# Side-chain edits in a minibinder for a bacterial sensor histidine kinase

The target is a two-component sensor histidine kinase from a Bacteroidota bacterium, and the sequence used here may represent a single domain. Its site combines helices with adjoining loops, offering both hydrophobic side chains and accessible backbone groups.

Target sequence: MKCKTFLKNYGTAISIFLSVSLTIFGWYKTNQLNLERERTNYLLNVKNEYIANAFRDISFFSTLMNHNRLSKEDLIKLDRALKNIQLYGSKEEVKLARELIENLGKPGVQFDPLLNTIRDNLRLEFNLEKIEGNTYWFMDTTYFPRTKPID

Starting binder sequence: LEELEREVERAGARTAYIVQNNGSVEDARDALQVAEDLEDQAREEGAGGKPEDMEAYNVSLVNALMAIVDLEMHIEANS

The two are predicted to dock like this:
């Protein structure tokens, strides 16, 4: 009687303790998984933001260059954009960025290989359809009007 | 324009020499003044230049600006 009651009481206490411990452990593991997912989403958003900003800044630089309106500050912005490609870009994007730098002071430098590759990779990451053609057709002459009318 | 392109090329070579050989801050400041003068010249001549020459003026401006940035970074690192 006394031995059976002892085992019955301690068996019940052990069962409750195990249940509570498993519940706490489950909450802990769920919290860890949620934190890891939140961190991964944050890092992806940071990457995409910096790459999209680099695309914009490189495209704007090409516009200023073509209109003889570059400043030292514009070169610094380009350098920052290219560093973001080195940090977050694919191997191909980094290679094209290096080729752009190497050809920057030469006639006929082409921005399209890098810009098209960045655009295509970002659109693929967002599950968007591939766009054909060069991105420099987004250049907006309304920001840099000619000083003389063509007519 | 041909003279501007020649002077910009010489300024670029001078800049590369100073940076690669850890040249003095004084030499870098002298080269910087030349590059800044070439920047102003490229802008002024480009503004009045022929349309067929605009790419050459744009390239000259880019090369002058690259020399300026390289020299300023060299001076900052060695001051």
């Amino acid at each position: 009687m006394k031995c059976k009651t002892f085992l019955k009481n301690y068996g019940t206490a052990i069962s409750i303790f195990l249940s509570v411990s498993l519940t706490i452990f489950g909450w802990y593991k769920t919290n860890q998984l949620n934190l890891e997912r939140e961190r991964t989403n944050y890092l992806l958003n940071v990457k995409n933001e910096y790459i999209a900003n680099a695309f914009r800044d490189i495209s704007f630089f090409s516009t200023l260059m073509n209109h003889n309106r570059l400043s030292k500050e514009d070169l610094i912005k380009l350098d920052r954009a290219l560093k973001n490609i080195q940090l977050y870009g694919s191997k191909e994007e980094v290679k094209l960025a290096r080729e752009l730098i190497e050809n920057l002071g030469k006639p006929g430098v082409q921005f399209d290989p890098l810009l098209n590759t960045i655009r295509d990779n970002l659109r693929l990451e967002f599950n968007l359809e591939k766009i054909e053609g060069n991105t420099y057709w987004f250049m907006d002459t309304t920001y840099f009007p000619r000083t003389k009318p063509i007519d | 324009l041909e003279e501007l392109e020649r002077e910009v090329e010489r300024a670029g070579a001078r800049t590369a020499y100073i940076v690669q050989n850890n040249g003095s801050v004084e030499d870098a400041r002298d080269a910087l003044q030349v590059a800044e003068d070439l920047e102003d010249q490229a802008r002024e001549e480009g503004a009045g230049g022929k349309p067929e020459d605009m790419e050459a003026y744009n390239v000259s401006l880019v090369n002058a600006l690259m020399a300026i940035v390289d020299l300023e970074m060299h001076i900052e690192a060695n001051s």

The 79-residue binder meets the site mainly through helix 3, which lies against target residues M65, N68, L70 to K72, L75 and the loop from L104 to G108. All structures and outcomes here are computed predictions, untested by experiment. Each step edits the parent, meaning the best design so far. Edits always refer to the binder, and target residues are identified as such.

## 1. V62I/L65N

Binding after V62I/L65N is predicted to be much weaker, and the starting design remains the parent. In its helix 3, V62 rests against target M65 and L104, and L65 against target L70, S71 and K72. The variant cannot be placed reliably. A polar asparagine may suit this nonpolar contact poorly, although its effect cannot be separated from that of the isoleucine.

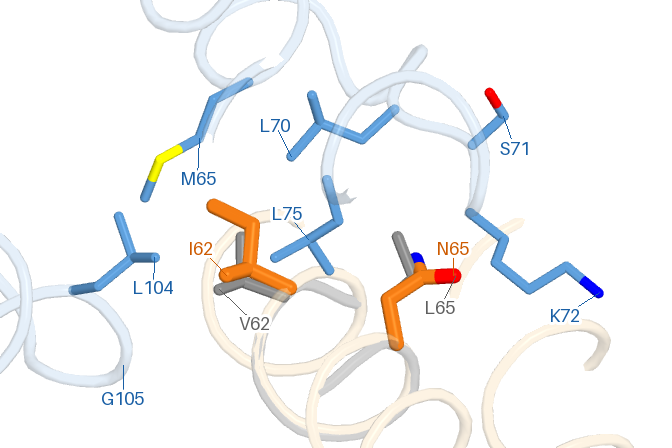
V62I/L65N is overlaid on the parent's pose, with old side chains in gray, new ones in orange and target residues, including M65, L70 and L104, in blue. Only one of the repeated predictions is pictured each time, with dashes for its possible hydrogen bonds; the discussion ignores those that don't recur across predictions.

## 2. N58D

The N58D variant's affinity is estimated to be higher than the parent's, and the edit is carried forward. In helix 3, N58 touches target M65 and hydrogen-bonds to its backbone. D58 instead touches target N66 and bonds to the backbone of target N66, H67 and N68. A carboxylate readily accepts hydrogen bonds from backbone NH groups, which probably explains its advantage over the similarly sized amide.

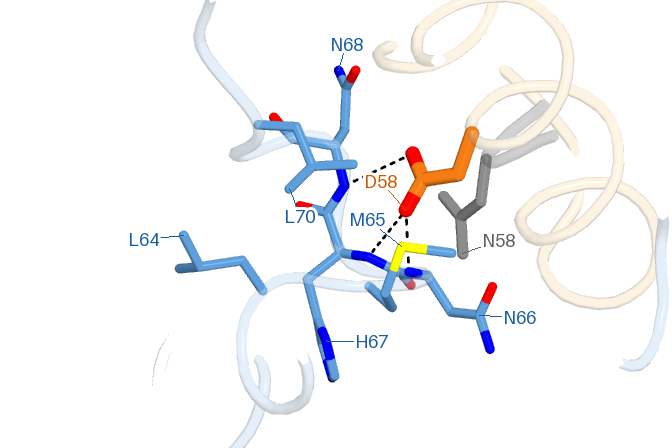
N58D is shown with target M65, N66, H67 and N68.

## 3. G49A/M54R

On this prediction, G49A/M54R would make binding stronger, so both edits are kept. Loop position 49 has no persistent target contact before or after. In helix 3, M54 lies against target N66, whereas R54 lies against target R146 despite their shared positive charge. Binder D58 gains a salt bridge to target R146, and binder A42 a backbone hydrogen bond to target N68. These additions may outweigh the repulsion, but neither edit can be credited alone.

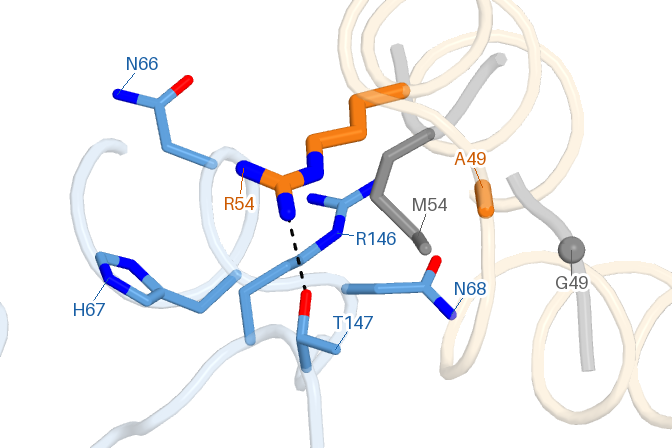
G49A/M54R is shown with target N66, N68 and R146.

## 4. D58E/V59Y/L65I

For D58E/V59Y/L65I, the predicted result is far worse, and the parent stands. Along helix 3, D58 forms the salt bridge to target R146, V59 contacts target G105 and K106, and L65 covers target L70 to K72. No dependable arrangement emerges for the variant. A longer acid, a bulky ring or a shifted branch point could each disturb the fit, even with charge unchanged.

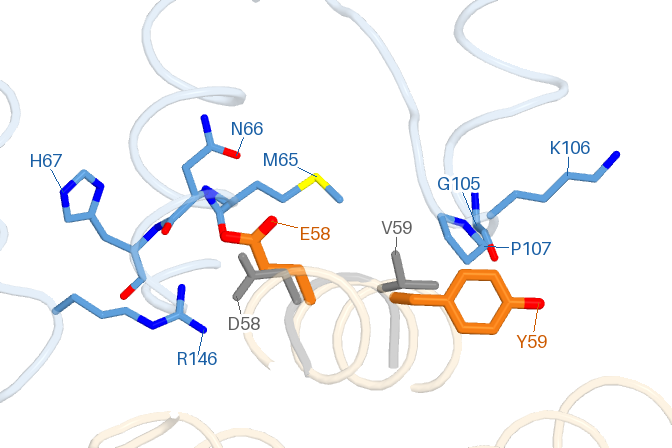
D58E and V59Y are overlaid on the parent's pose near target M65, K106 and R146.

## 5. A47E/V59A/L65Y

Carrying A47E/V59A/L65Y, the binder is expected to interact far more weakly than the parent, and the edits are dropped. A47 in helix 2 only grazes target N68, R146 and T147. Alanine at 59 would offer less surface to target G105 and K106, while tyrosine at 65 might crowd target L70 to K72. These explanations remain tentative because the variant's placement is uncertain.

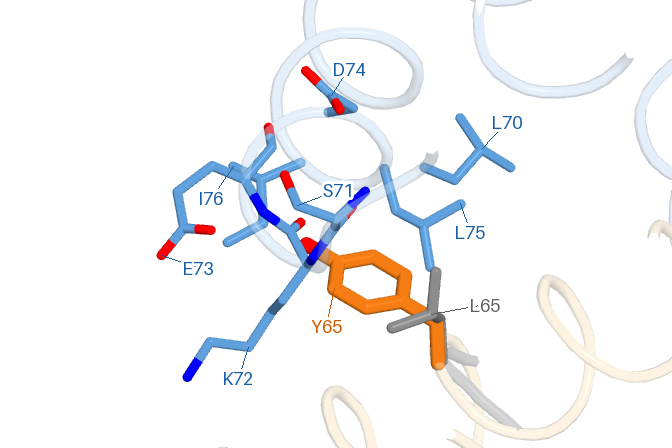
L65Y is overlaid on the parent's pose beside target L70, S71, K72 and L75.

## 6. A42L

Modelled binding after A42L is much weaker, so alanine stays. The backbone of A42 in helix 2 hydrogen-bonds to target N68, whereas L42 makes no lasting contact. The binder shifts, and its R54 and D58 both lose their interactions with target R146. Leucine has the same backbone groups as alanine, so its extra bulk is the likelier cause.

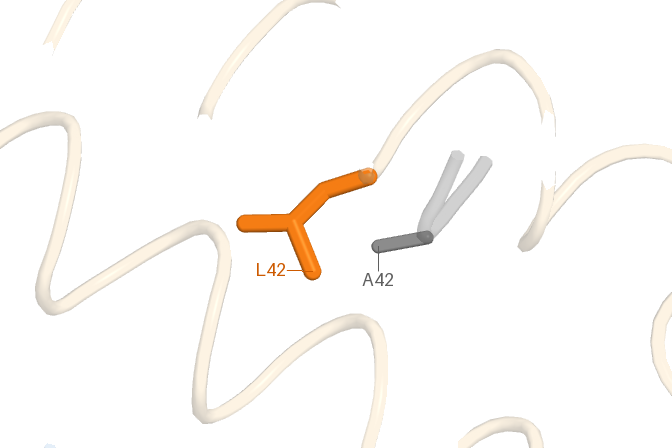
A42L is shown with no target residue near enough to be drawn.

## 7. R43Y/E55S/V59S

The R43Y/E55S/V59S variant's affinity is estimated to be far below that of the parent, which is retained. R43 in helix 2 hydrogen-bonds to target N68 and L70. In helix 3, E55 touches target P107 and bonds to the backbone of target G108, while V59 meets the same loop. Short serines may fail to reach that loop, but the variant has no trustworthy pose from which to apportion the loss.

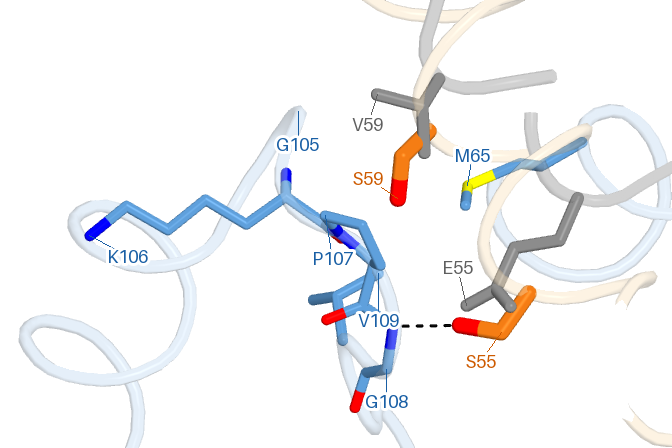
E55S and V59S are shown with target G105, K106, P107 and G108.

## 8. D58L

On this prediction, D58L would weaken binding greatly, and it is discarded. The parent's aspartate sits against target M65 and N66 and pairs with target R146; with leucine, no clear binding mode appears. Leucine has a similar branched shape but neither charge nor side-chain hydrogen bonding, suggesting that this position depends on polar chemistry.

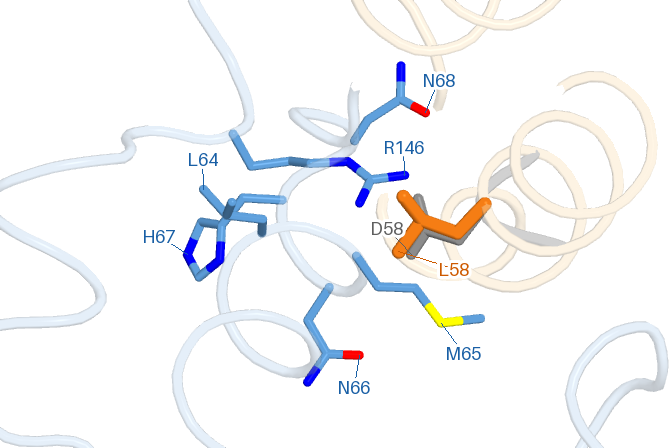
D58L is overlaid on the parent's pose near target M65, N66 and R146.

## 9. V69A

V69A is predicted to be far worse, leaving the parent unchanged. V69, late in helix 3, nestles against target K72 and L75, and the alanine variant cannot be positioned with confidence. The edit removes only two methyl groups, so hydrophobic contact with the target's leucine and the aliphatic stem of its lysine appears important.

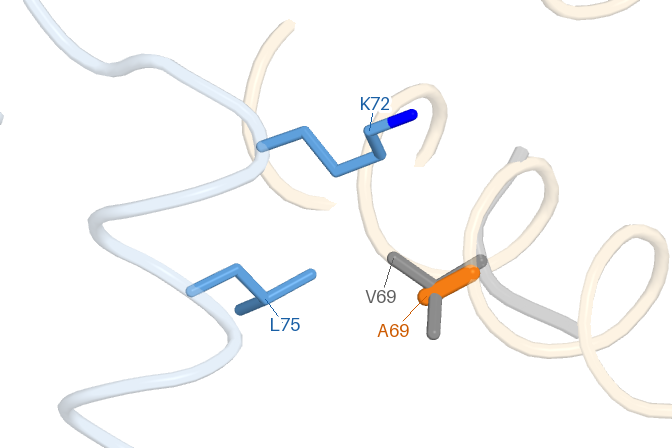
V69A is shown with target K72 and L75.

## 10. R54D/L65Y/E72Q

With R54D/L65Y/E72Q, the computed interaction is much weaker than the parent's, and none of the edits is kept. In the parent, R54 contacts target R146, while L65 and E72 in helix 3 both meet target K72, the latter through a salt bridge. Aspartate at 54 might in principle complement the target's arginine, but glutamine cannot preserve the salt bridge and tyrosine adds bulk. The variant's geometry is unresolved, as is each edit's contribution.

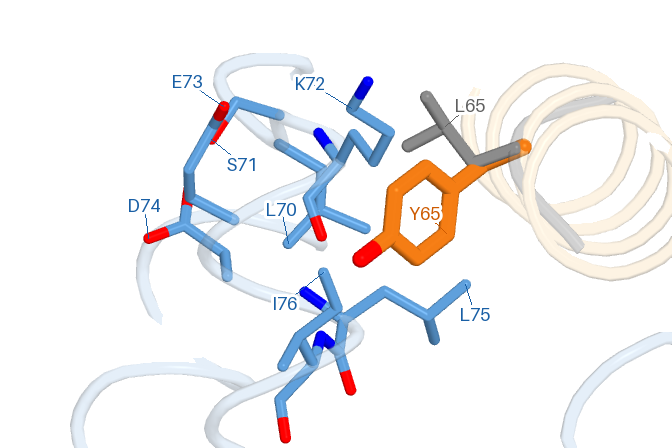
L65Y is superimposed on the parent's pose with target L70 to I76.

## 11. Y57F/L65Y/M66A

Binding after Y57F/L65Y/M66A is predicted to be far weaker, so the parent continues. In helix 3, Y57 only brushes target N68, L65 lies along target L70 to K72, and M66 contacts target L75. The variant yields no reliable complex. Its resemblance to steps 5 and 10 suggests that tyrosine fits poorly at 65, though other edits accompany it each time.

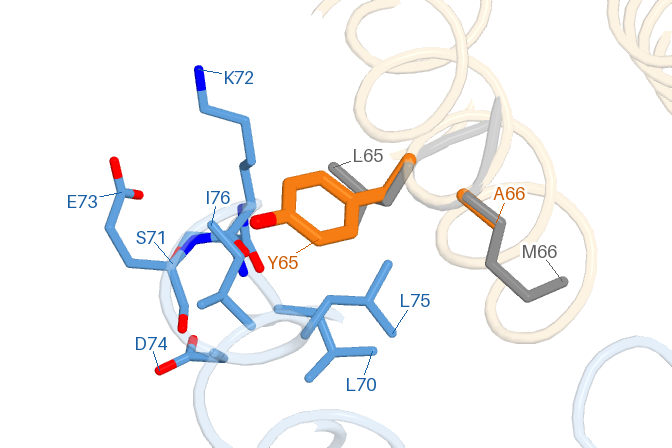
L65Y and M66A are overlaid on the parent's pose near target L70, K72 and L75.

## 12. Q41R/V62F/M66K

The Q41R/V62F/M66K variant has a higher estimated affinity and becomes the parent. Where V62 reaches target M65 and L104, F62 also reaches target F61, L70, L75 and G105. K66 retains little of methionine's contact with target L75, which binder L65 now touches. Position 41 in helix 2 has no stable contact in either form, and binder A42 loses its backbone bond to target N68. Fuller occupation of a hydrophobic pocket by the ring is a plausible source of the gain, although V62F is not tested alone.

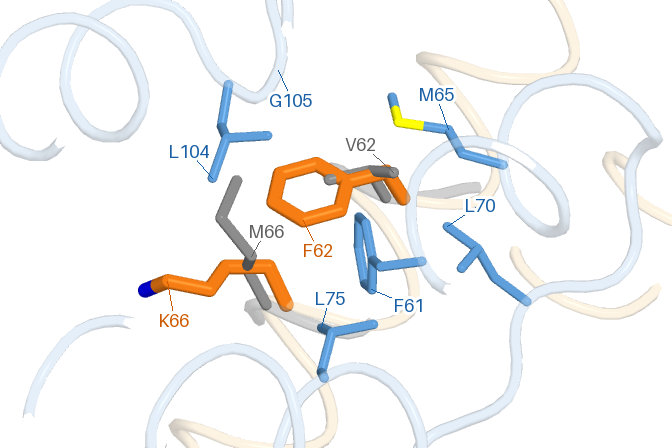
V62F and M66K are shown with target F61, M65, L70, L75 and L104.

## 13. G46H/D58Y/N63Q

On this prediction, G46H/D58Y/N63Q would make binding much weaker, and it is set aside. G46 in helix 2 makes a backbone hydrogen bond to target R146, whereas H46 contacts target H67 and N68. Y58 meets target M65 and L70 without a salt bridge, and Q63 keeps the bond from N63 to the backbone of target G105. Binder R54 also parts from target R146, and binder L61 from target N68. Losing the interactions around the target's arginine probably outweighs the new packing.

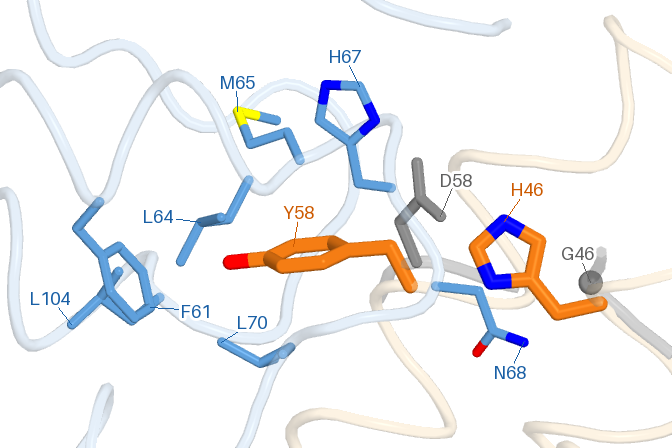
G46H and D58Y are shown with target M65, H67, N68 and L70.

## 14. E5M

For E5M, the prediction is essentially no difference, and the parent is kept. Neither glutamate nor methionine at this helix 1 position maintains contact with the target, which is consistent with the removal of a charge having little effect.

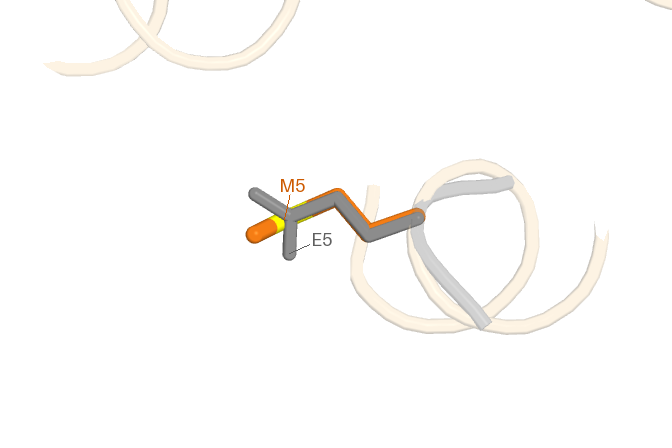
E5M is shown with no target residue within drawing range.

## 15. D58H

Carrying D58H, the binder is expected to bind far more weakly than the parent, so aspartate remains. H58 still touches target M65 but loses the contact with target N66 and the salt bridge to target R146. Binder R54 also leaves that arginine, and binder L65 leaves target K72. Histidine can form hydrogen bonds, so polarity alone seems insufficient; a compact, negatively charged side chain appears to be preferred.

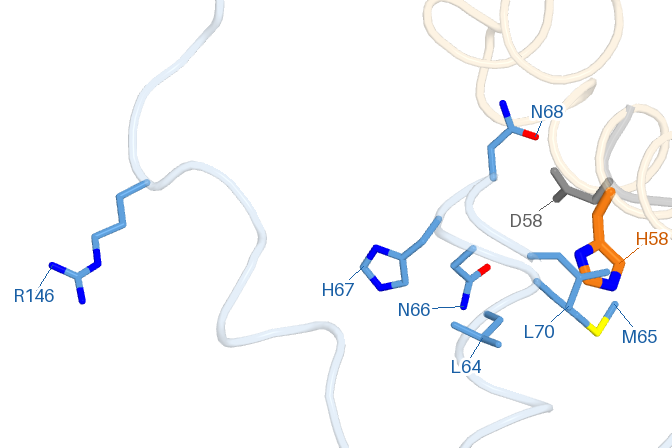
D58H is shown with target M65, N66 and R146.

## 16. F62Y/K66R

Predicted binding after F62Y/K66R is about the same, and the parent is not replaced. Y62 contacts the same target residues as F62, suggesting that the pocket accommodates either ring. R66 restores packing against target L75, and binder D58 adds contact with target N68, yet these additions bring no evident net benefit.

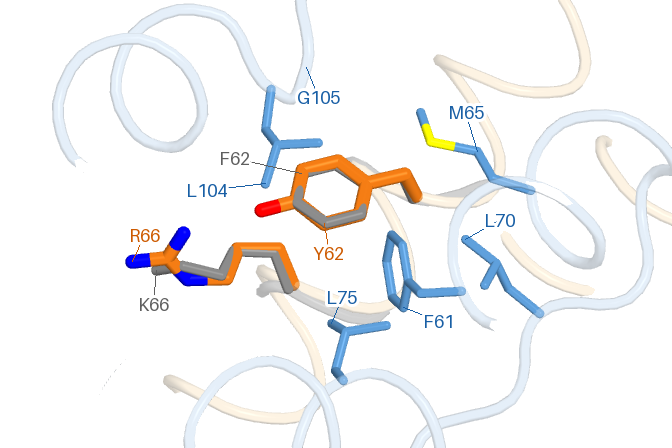
F62Y/K66R is shown with target F61, M65, L75 and L104.

## 17. E55W/V69R

The E55W/V69R variant's affinity is estimated to be much lower than the parent's, and both edits are rejected. Tryptophan removes the carboxylate that bonds to the backbone of target G108. Arginine replaces a compact hydrophobe beside target K72 and L75 with a long, positively charged chain. Either could be costly, but the variant's contacts cannot be assigned reliably.

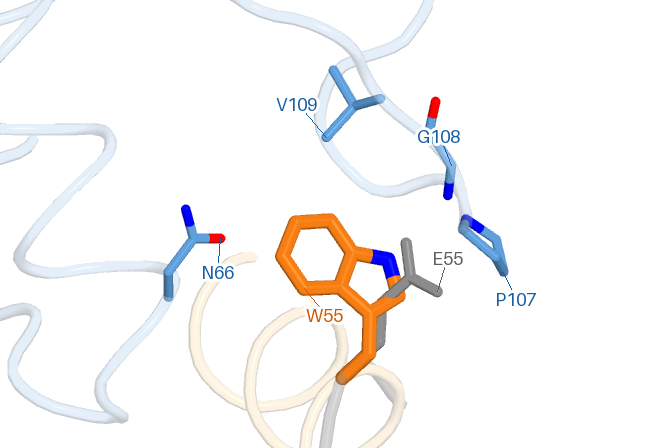
E55W is overlaid on the parent's pose near target P107, G108 and V109.

## 18. R43Y

On this prediction, R43Y alone would weaken binding sharply, so arginine is retained. Y43 preserves the hydrogen bonds to target N68 and L70 and adds packing against target K148 and P149. The contacts therefore do not explain the loss.

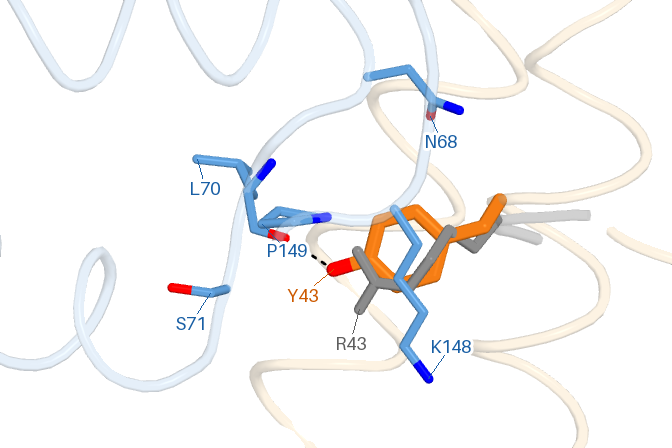
R43Y is shown with target N68, L70, K148 and P149.

## 19. E55D/V59I/V69R

E55D/V59I/V69R is computed to be far worse and is not adopted. The shorter D55 loses glutamate's hold on target P107 and G108, while I59 keeps valine's contacts with target G105 and K106. R69 touches target I76 in place of target K72 and L75. Positions 55 and 69 are thus the likelier sources of the loss, in keeping with step 17.

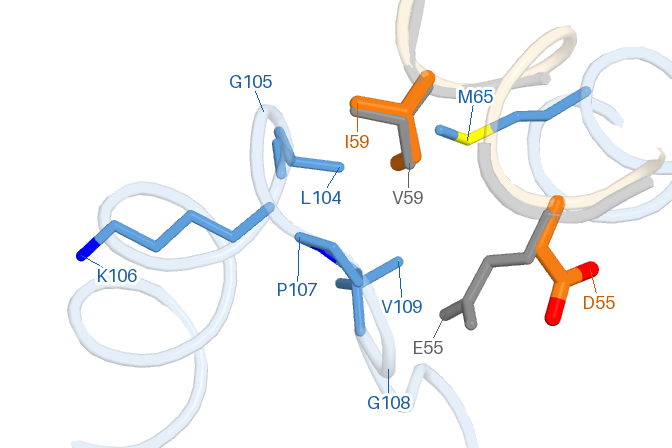
E55D and V59I are shown with target G105, K106, P107 and G108.

## The resulting design and the target's preferences

The best design arises at step 12 and carries Q41R/G49A/M54R/N58D/V62F/M66K. It is predicted to bind far better than the starting design, with a confidently modelled interface.

Final binder sequence: LEELEREVERAGARTAYIVQNNGSVEDARDALQVAEDLEDRAREEGAGAKPEDREAYDVSLFNALKAIVDLEMHIEANS

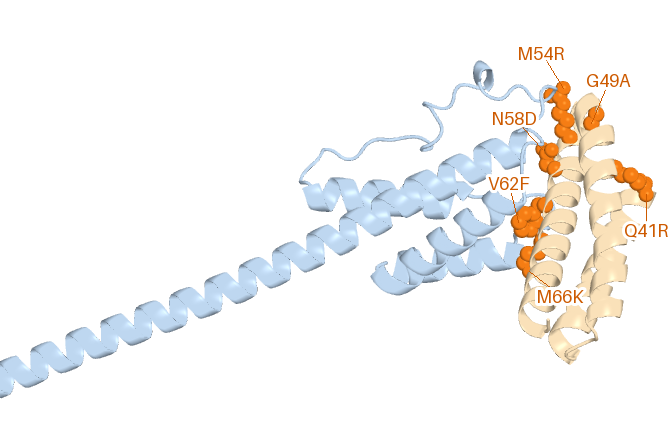
The final complex is shown with the target in pale blue, the binder in pale orange and side chains that differ from the start as orange spheres.

The predictions favor a hydrophobic face on helix 3, with phenylalanine or tyrosine at 62 in the pocket lined by target F61, M65, L70, L75 and L104. Valine at 69 is preferred against target K72 and L75. Leucine at 65 and valine at 59 complete this face, though their replacements are tested only alongside other edits.

Around this face, the predictions favor polar groups of suitable reach. Aspartate at 58 is the best supported, lying against target M65 and N66 and pairing with target R146, which binder G46 and R54 also engage. Arginine is preferred to tyrosine at 43, and glutamate at 55 reaches the backbone of target G108 where aspartate does not. Binder N63 and E72 add bonds to target G105 and K72, respectively, although their individual worth is untested.

The clearest changes to avoid, on these predictions, are leucine or histidine at 58, leucine at 42, tyrosine at 43 and alanine at 69. Combined edits also argue against tyrosine at 65, arginine at 69 and a shorter side chain at 55.